Mutations in a minibinder designed against cell filamentation protein Fic

The target was the cell filamentation protein Fic from an unclassified Fibrobacter, possibly a single domain of it.

Target sequence: MNTTDKKGEIVIYVSDDGSSHLEVKLENETLWLTQKAMAELFEVGVPAISKHLKNIFEEGELEEYNLDAIISVGYRINSSRATQFRKWASQILKEYIVKGFALDDKHRRYS

Starting binder sequence: DIEELLKEFEELVKDNKKYREVYKILKKLYEDRYKIVRDNLTAKEVAKIIDKAKKAIDEIKDPKVADKASDILIEILLEILKIYRENQ

Predicted structure:
Amino acid sequence: MNTTDKKGEIVIYVSDDGSSHLEVKLENETLWLTQKAMAELFEVGVPAISKHLKNIFEEGELEEYNLDAIISVGYRINSSRATQFRKWASQILKEYIVKGFALDDKHRRYS
Amino acid sequence: DIEELLKEFEELVKDNKKYREVYKILKKLYEDRYKIVRDNLTAKEVAKIIDKAKKAIDEIKDPKVADKASDILIEILLEILKIYRENQ
Repeated sequence: MNTTDKKGEIVIYVSDDGSSHLEVKLENETLWLTQKAMAELFEVGVPAISKHLKNIFEEGELEEYNLDAIISVGYRINSSRATQFRKWASQILKEYIVKGFALDDKHRRYS
Repeated sequence: DIEELLKEFEELVKDNKKYREVYKILKKLYEDRYKIVRDNLTAKEVAKIIDKAKKAIDEIKDPKVADKASDILIEILLEILKIYRENQ
């Protein structure tokens, strides 16, 4: 799994076999994905993602969806793919938290 | 609601000693969420604490239990991140 350490930027996840590349936006202390990125993550078509999002959020076609929305979609999708997402999400969140602790030493130096 | 998720998980695993140990690890991580942020832990120490929970979940063989535990861990990590940002 590959990430970058850029503030408020896109982080690229590469699947275990290198066949998929996901752009994950790290902003406002959470993860953000587009419908296209969710479709790639869950290995389903974009119409399936859109259907699940409409079922979860009676309104709103957003350009990006935060991690709460992504988890909700995962619950509605095939359990093996939702299991894959859970492992990915926990690893990304661990890395983001750990990076924050290291970067705080850097921020304290500049303030 | 993380507390509700933890109560549901406790009930789910009440009859399995190995899975109750996972519950205890998750509950302690949640209870310590403010302490983790406030105790001046190093990035390595924080990683070790989170890895303990992840390893415990990786050993769960029942997929429904594993998925529920993973959901709880994800929610706790989001809460820790939120607390961390509030203390900036």

All structures were computer models, and the effects on binding were predicted from their interfaces rather than measured.

1. E75M left the modelled interface essentially unchanged. Binder position 75 lay in helix 4, near target D68 and I71, but the original glutamate made no stable contact with the target, and neither did methionine. Exchanging a negative charge for a flexible nonpolar chain apparently gained nothing when the new chain found no partner. The starting design remained the baseline.

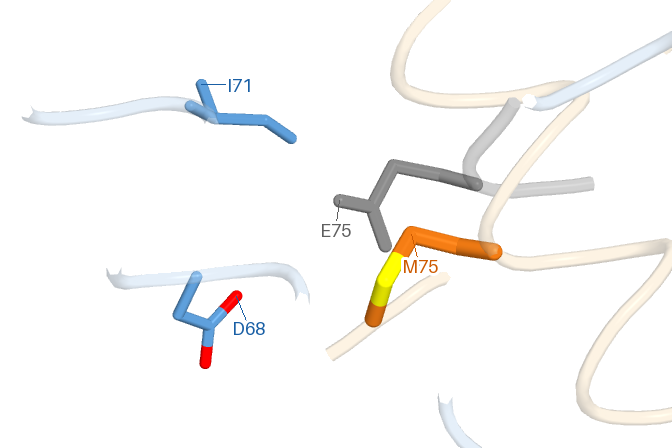
Close-up of E75M with target D68 and I71, showing the old side chain in gray, the new one in orange and target residues in blue. Here and below, any dashes link polar atoms that lie close in one sampled model; some don't hold up in repeat predictions, and the text doesn't count them.

2. With V37H, the modelled interface neither improved nor deteriorated appreciably. V37, in binder helix 2, had only grazed target F101. The larger histidine packed against that phenylalanine, and the neighbouring binder residue I36 came into contact with it too. F101 was already held by binder A43, V46 and Y84, so further coverage may have had little to add. The mutation was not retained.

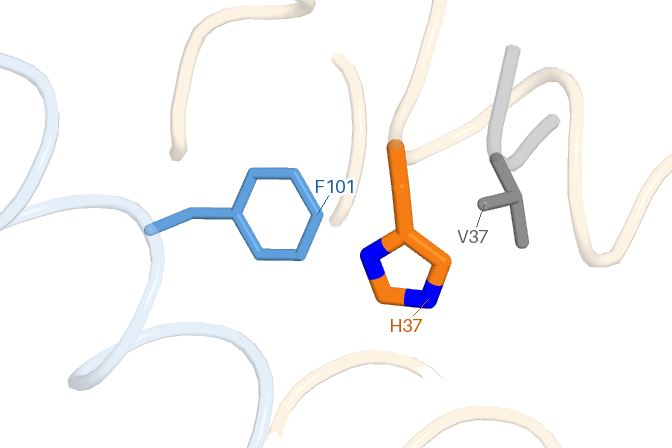
Close-up of V37H with target F101.

3. L77H caused the modelled interface to deteriorate sharply. In the baseline, L77 of binder helix 4 rested against target L93 and I97, two aliphatic residues on one face of a helix. The variant could not be placed reliably on the target, so its contacts were unknown. A rigid, polar imidazole was probably a poor substitute for leucine on this hydrophobic surface, which offered little to satisfy its nitrogen atoms. L77 was kept.

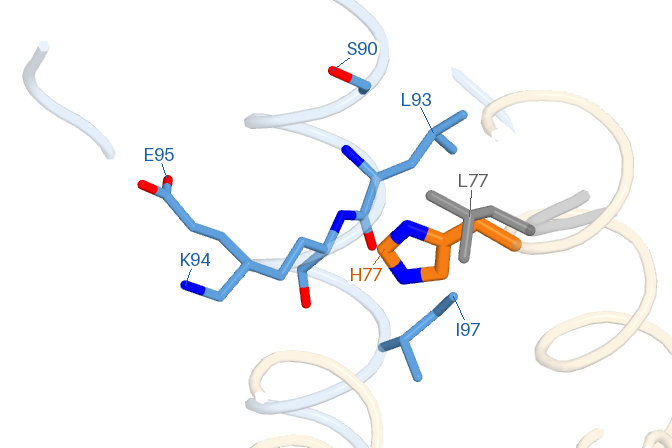
Close-up of L77H, with the variant laid onto the earlier design's pose, beside target S90, L93, K94, E95 and I97.

4. Under I50L + L77A, the modelled interface deteriorated severely. I50, in binder helix 3, had packed against target K94 and I97, while binder L77 had met I97 and L93 from helix 4. No dependable binding arrangement emerged for the variant. Alanine removed most of one side chain and leucine changed the branching of the other, so the fit around target I97 may have been disturbed from both sides. This variant could not show how much either mutation contributed, and both were discarded.

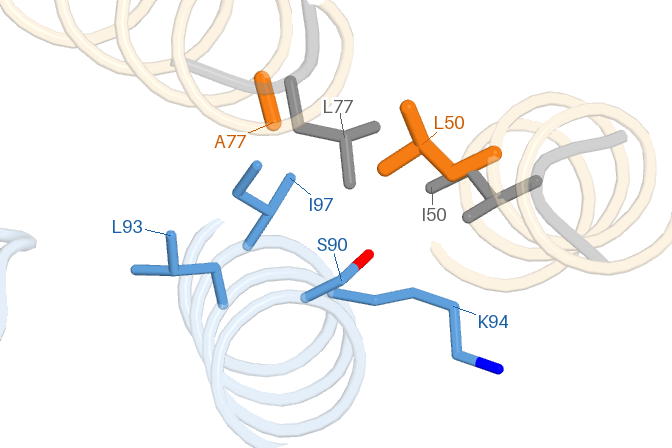
Close-up of I50L + L77A with target S90, L93, K94 and I97.

5. I50D also led to a large deterioration of the modelled interface. The isoleucine had supplied a nonpolar surface for target K94 and I97, and with aspartate the binder's position on the target became uncertain. Although aspartate can pair with lysine, target K94 already had an acidic partner in binder D51. The shorter side chain probably failed to fill the space left by isoleucine, while also bringing a charge against hydrophobic I97. The baseline was unchanged.

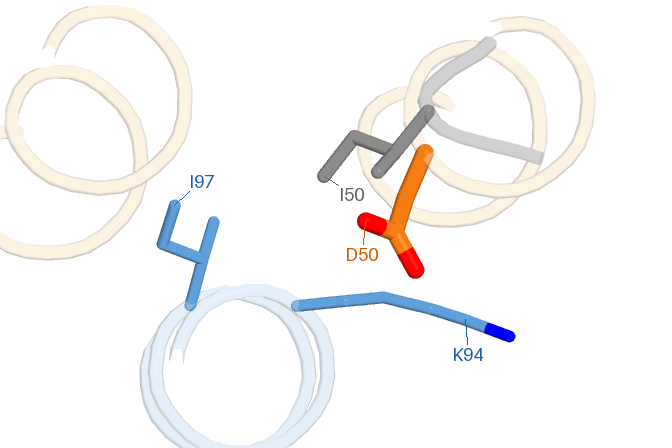
Close-up of I50D, with the variant laid onto the earlier design's pose, beside target K94 and I97.

6. The modelled interface held roughly steady with D67L. D67, in binder helix 4, had hydrogen-bonded to target T83 and engaged target R86 through a salt bridge, a backbone hydrogen bond and packing. Leucine gave up the polar interactions and instead lay against target A82, T83 and R86. The added packing may have offset the loss, particularly as binder D71 offered R86 another acidic partner. The position thus tolerated quite different chemistries, but the aspartate stayed in the baseline.

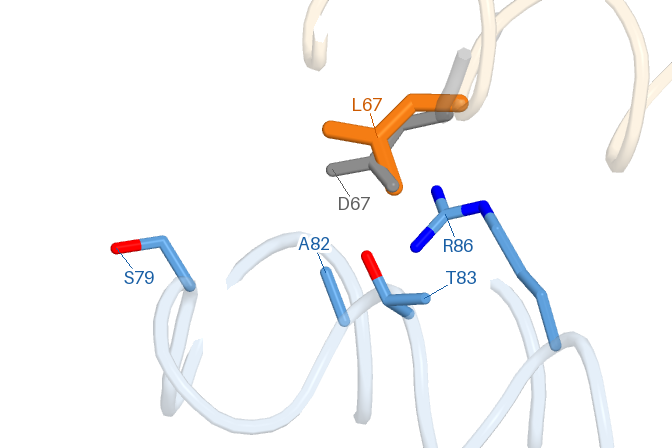
Close-up of D67L with target S79, A82, T83 and R86.

7. A43I + D51N made the modelled interface deteriorate markedly. Both positions lay in binder helix 3, where A43 had sat against target F101 and A102, and D51 had packed on target K94 and formed a salt bridge with it. The variant yielded no trustworthy model of the complex. Isoleucine may have been too bulky where the helices approached closely, and neutral asparagine could not preserve the ion pair. Either change, or both, could have been responsible, and neither was carried forward.

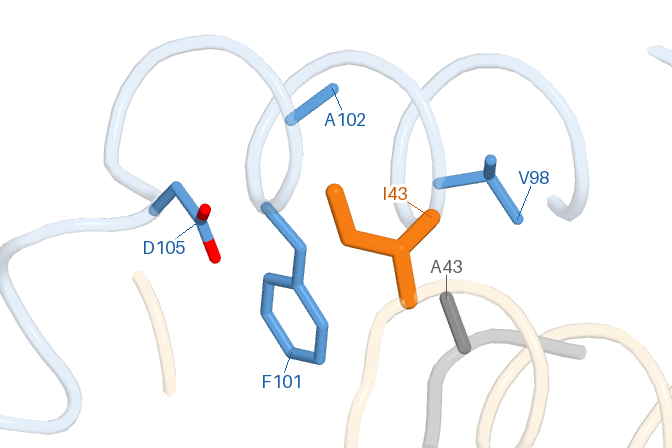
Close-up of A43I with target V98, F101, A102 and D105.

8. E75H had no appreciable effect on the modelled interface. Unlike the original glutamate, the histidine in binder helix 4 reached the target and formed a hydrogen bond to its D68. At the same time, binder D71 lost its packing and salt bridge with target R86. The gain and the loss may have cancelled, or an exposed hydrogen bond alone may have been worth little in competition with water. The starting design again remained the baseline.

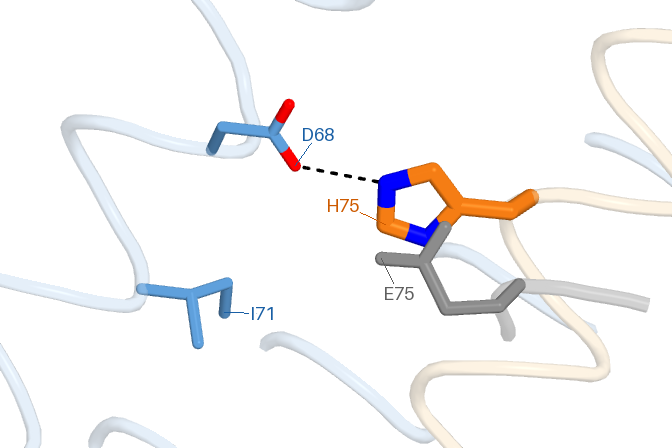
Close-up of E75H with target D68 and I71.

9. With E75Y, the modelled interface improved. Where glutamate had made no lasting contact, tyrosine hydrogen-bonded to target D68 and packed against both D68 and I71 of the target. Binder I74 also gained contact with target L67. Methionine had engaged nothing at this position and histidine had supplied only the hydrogen bond, which suggested that the benefit came from combining a polar group with a ring large enough to cover the adjacent surface. This variant became the baseline.

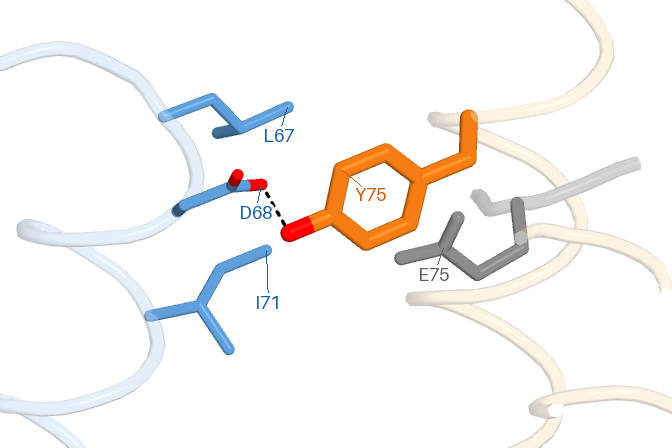
Close-up of E75Y with target L67, D68 and I71.

10. K82Y improved the modelled interface relative to the new baseline. K82, toward the end of binder helix 4, had packed against the target loop residue E29 without forming a salt bridge, and tyrosine preserved that packing. Elsewhere, binder R85 gained a salt bridge with target E9, while binder I74 lost its contact with target L67. The broad ring may have seated this end of the helix better than a flexible lysine, although the contacts at position 82 did not themselves explain the gain. K82Y joined E75Y in the baseline.

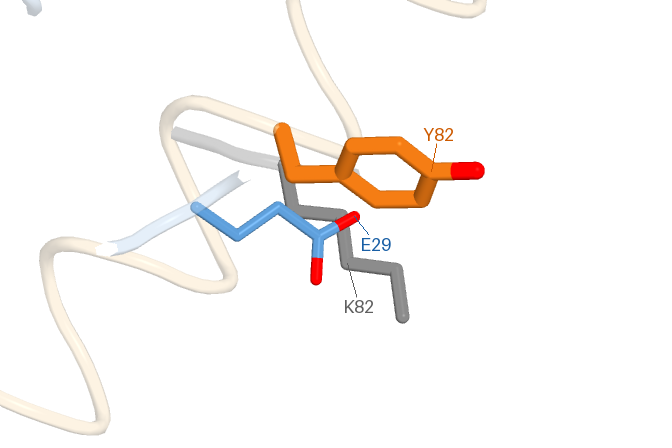
Close-up of K82Y with target E29.

11. A steep deterioration of the modelled interface followed I74A. From the middle of binder helix 4, I74 had packed against target R86, A89 and S90. Alanine made only glancing contact with target S90 and L93. The small side chains of A89 and S90 presumably left a hollow in the target helix that isoleucine could fill and a lone methyl group could not. I74 was retained.

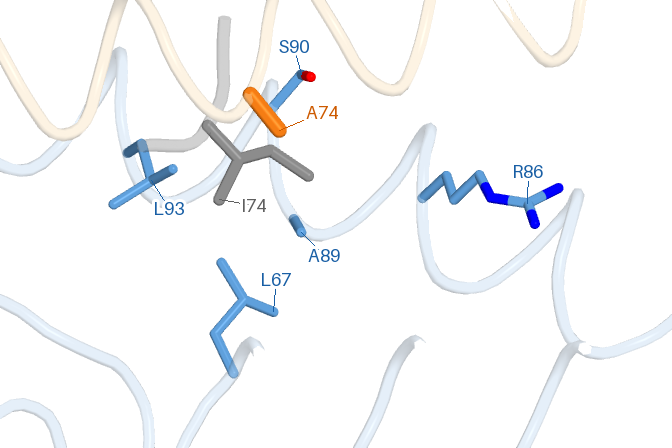
Close-up of I74A with target L67, R86, A89, S90 and L93.

12. I36L + R38K left the modelled interface about where it had been. In binder helix 2, I36 had only brushed target F101, whereas leucine packed against it. Binder position 38 kept its positive charge and made no persistent target contact as either arginine or lysine. As with V37H, closer contact between helix 2 and F101 came with no net benefit, suggesting that this helix was peripheral to the interface. Neither mutation was adopted.

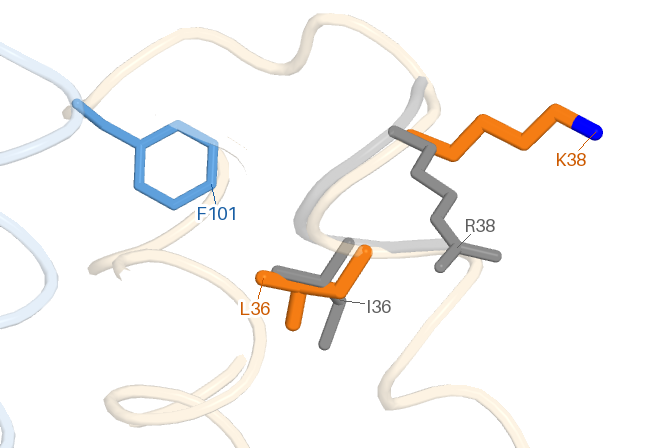
Close-up of I36L + R38K with target F101.

13. The modelled interface improved with I25L + E79K. Position 25, in binder helix 2, had no stable target contact before or after the change. E79, in binder helix 4, had also lacked one, but lysine there formed a salt bridge with target E29. Reversing the charge near this acidic loop was the more evident explanation, although the mutations were not tested separately and an effect of L25 within the binder could not be excluded. Both entered the baseline, alongside E75Y and K82Y.

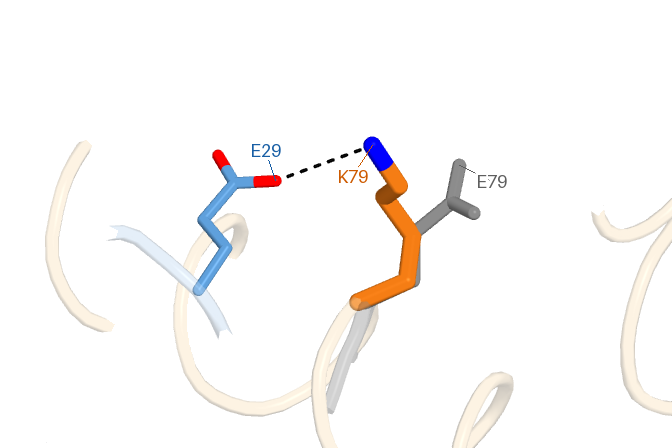
Close-up of E79K with target E29.

14. On introduction of L81N, the modelled interface deteriorated. L81, in binder helix 4, had packed against target Y96 and I97, and asparagine still touched both. Binder K54 gained a hydrogen bond to target S90 and binder I74 regained target L67, while binder Y75 lost its packing on target I71. These shifts aside, a polar amide was probably less suited than leucine to burial against an aromatic and an aliphatic side chain, even with the same partners in reach. L81 was kept.

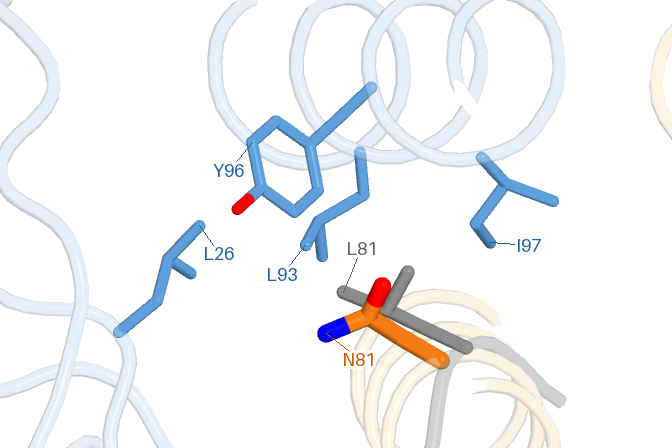
Close-up of L81N with target L26, L93, Y96 and I97.

15. I50L on its own made the modelled interface deteriorate sharply. Leucine in binder helix 3 still packed against target K94 and I97, but the surroundings shifted. Binder K54 moved its hydrogen bond from target Q91 to S90 and packed on both, binder Y75 lost target L67, and the salt bridge between binder K79 and target E29 disappeared. The altered branching may have changed how the binder sat, though the local contacts did not account for so large an effect. Together with I50D, this pointed to a need for isoleucine's shape as well as its hydrophobicity. It also showed that the outcome of variant 4 could not be assigned to L77A alone. I50 was retained.

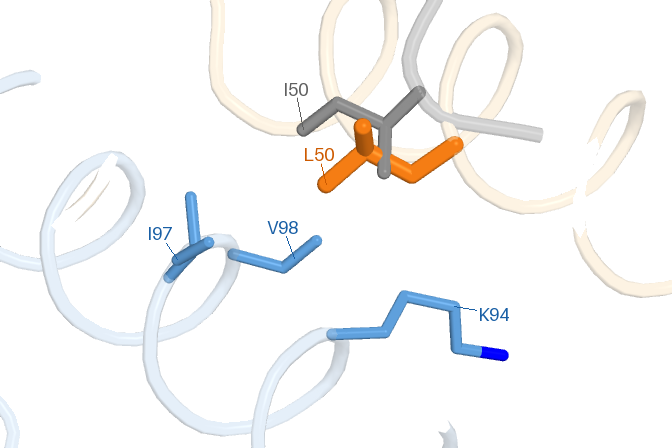
Close-up of I50L with target K94, I97 and V98.

16. K28E made little difference to the modelled interface. Neither lysine nor glutamate at this position in binder helix 2 formed a lasting contact with the target. The charge reversal presumably lay too far from any target residue to matter, and the baseline stayed as it was.

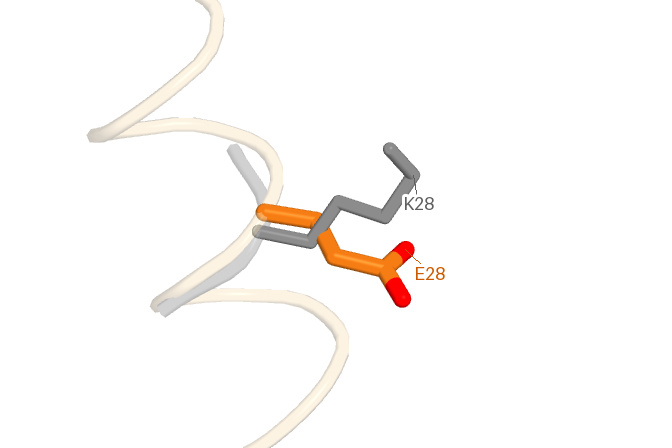
Close-up of K28E, with no target residue near enough to be drawn.

The best design overall was variant 13, which carried I25L + E75Y + E79K + K82Y. Its modelled interface was greatly improved over that of the starting design and was predicted with confidence.

Final binder sequence: DIEELLKEFEELVKDNKKYREVYKLLKKLYEDRYKIVRDNLTAKEVAKIIDKAKKAIDEIKDPKVADKASDILIYILLKILYIYRENQ

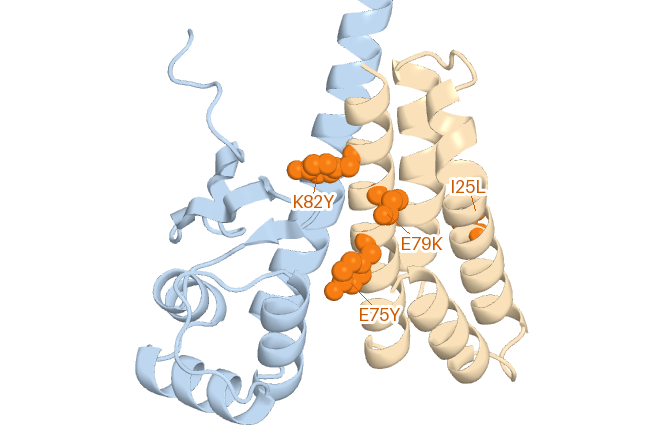
The whole final complex, with the target in pale blue, the binder in pale orange and side chains that differ from the start as orange spheres.

Overall, the predictions favored a closely fitted hydrophobic core, presented by binder helices 3 and 4 to the target helix running from about R86 to F101. On the binder, this meant isoleucine at 50 against target K94 and I97, isoleucine at 74 over target A89 and S90, leucine at 77 against target L93 and I97, and leucine at 81 against target Y96 and I97. Binder A43, V46 and Y84 enclosed target F101, with Y84 also hydrogen-bonding to target G100 and D104, although V46 and Y84 were never varied.

Around this core, the predictions favored tyrosine at binder position 75, able both to bond with target D68 and to cover target L67 and I71, and tyrosine at 82 against target L26 and E29. The preferred design also complemented the target's charges, with binder D51 facing K94, binder D67 and D71 facing R86, binder K79 facing E29 and binder R85 facing E9. Of these, D67 could be replaced by leucine without apparent cost. Binder E86 remained close to the like-charged target E29, a possible repulsion that went untested.

The predictions disfavored polar residues at binder positions 50, 77 and 81, truncation at 74, the seemingly conservative exchange to leucine at 50, and the combination A43I + D51N. Added contact between binder helix 2 and target F101 offered no predicted advantage. The favored approach was to leave the core intact and extend the interface along the edge of helix 4.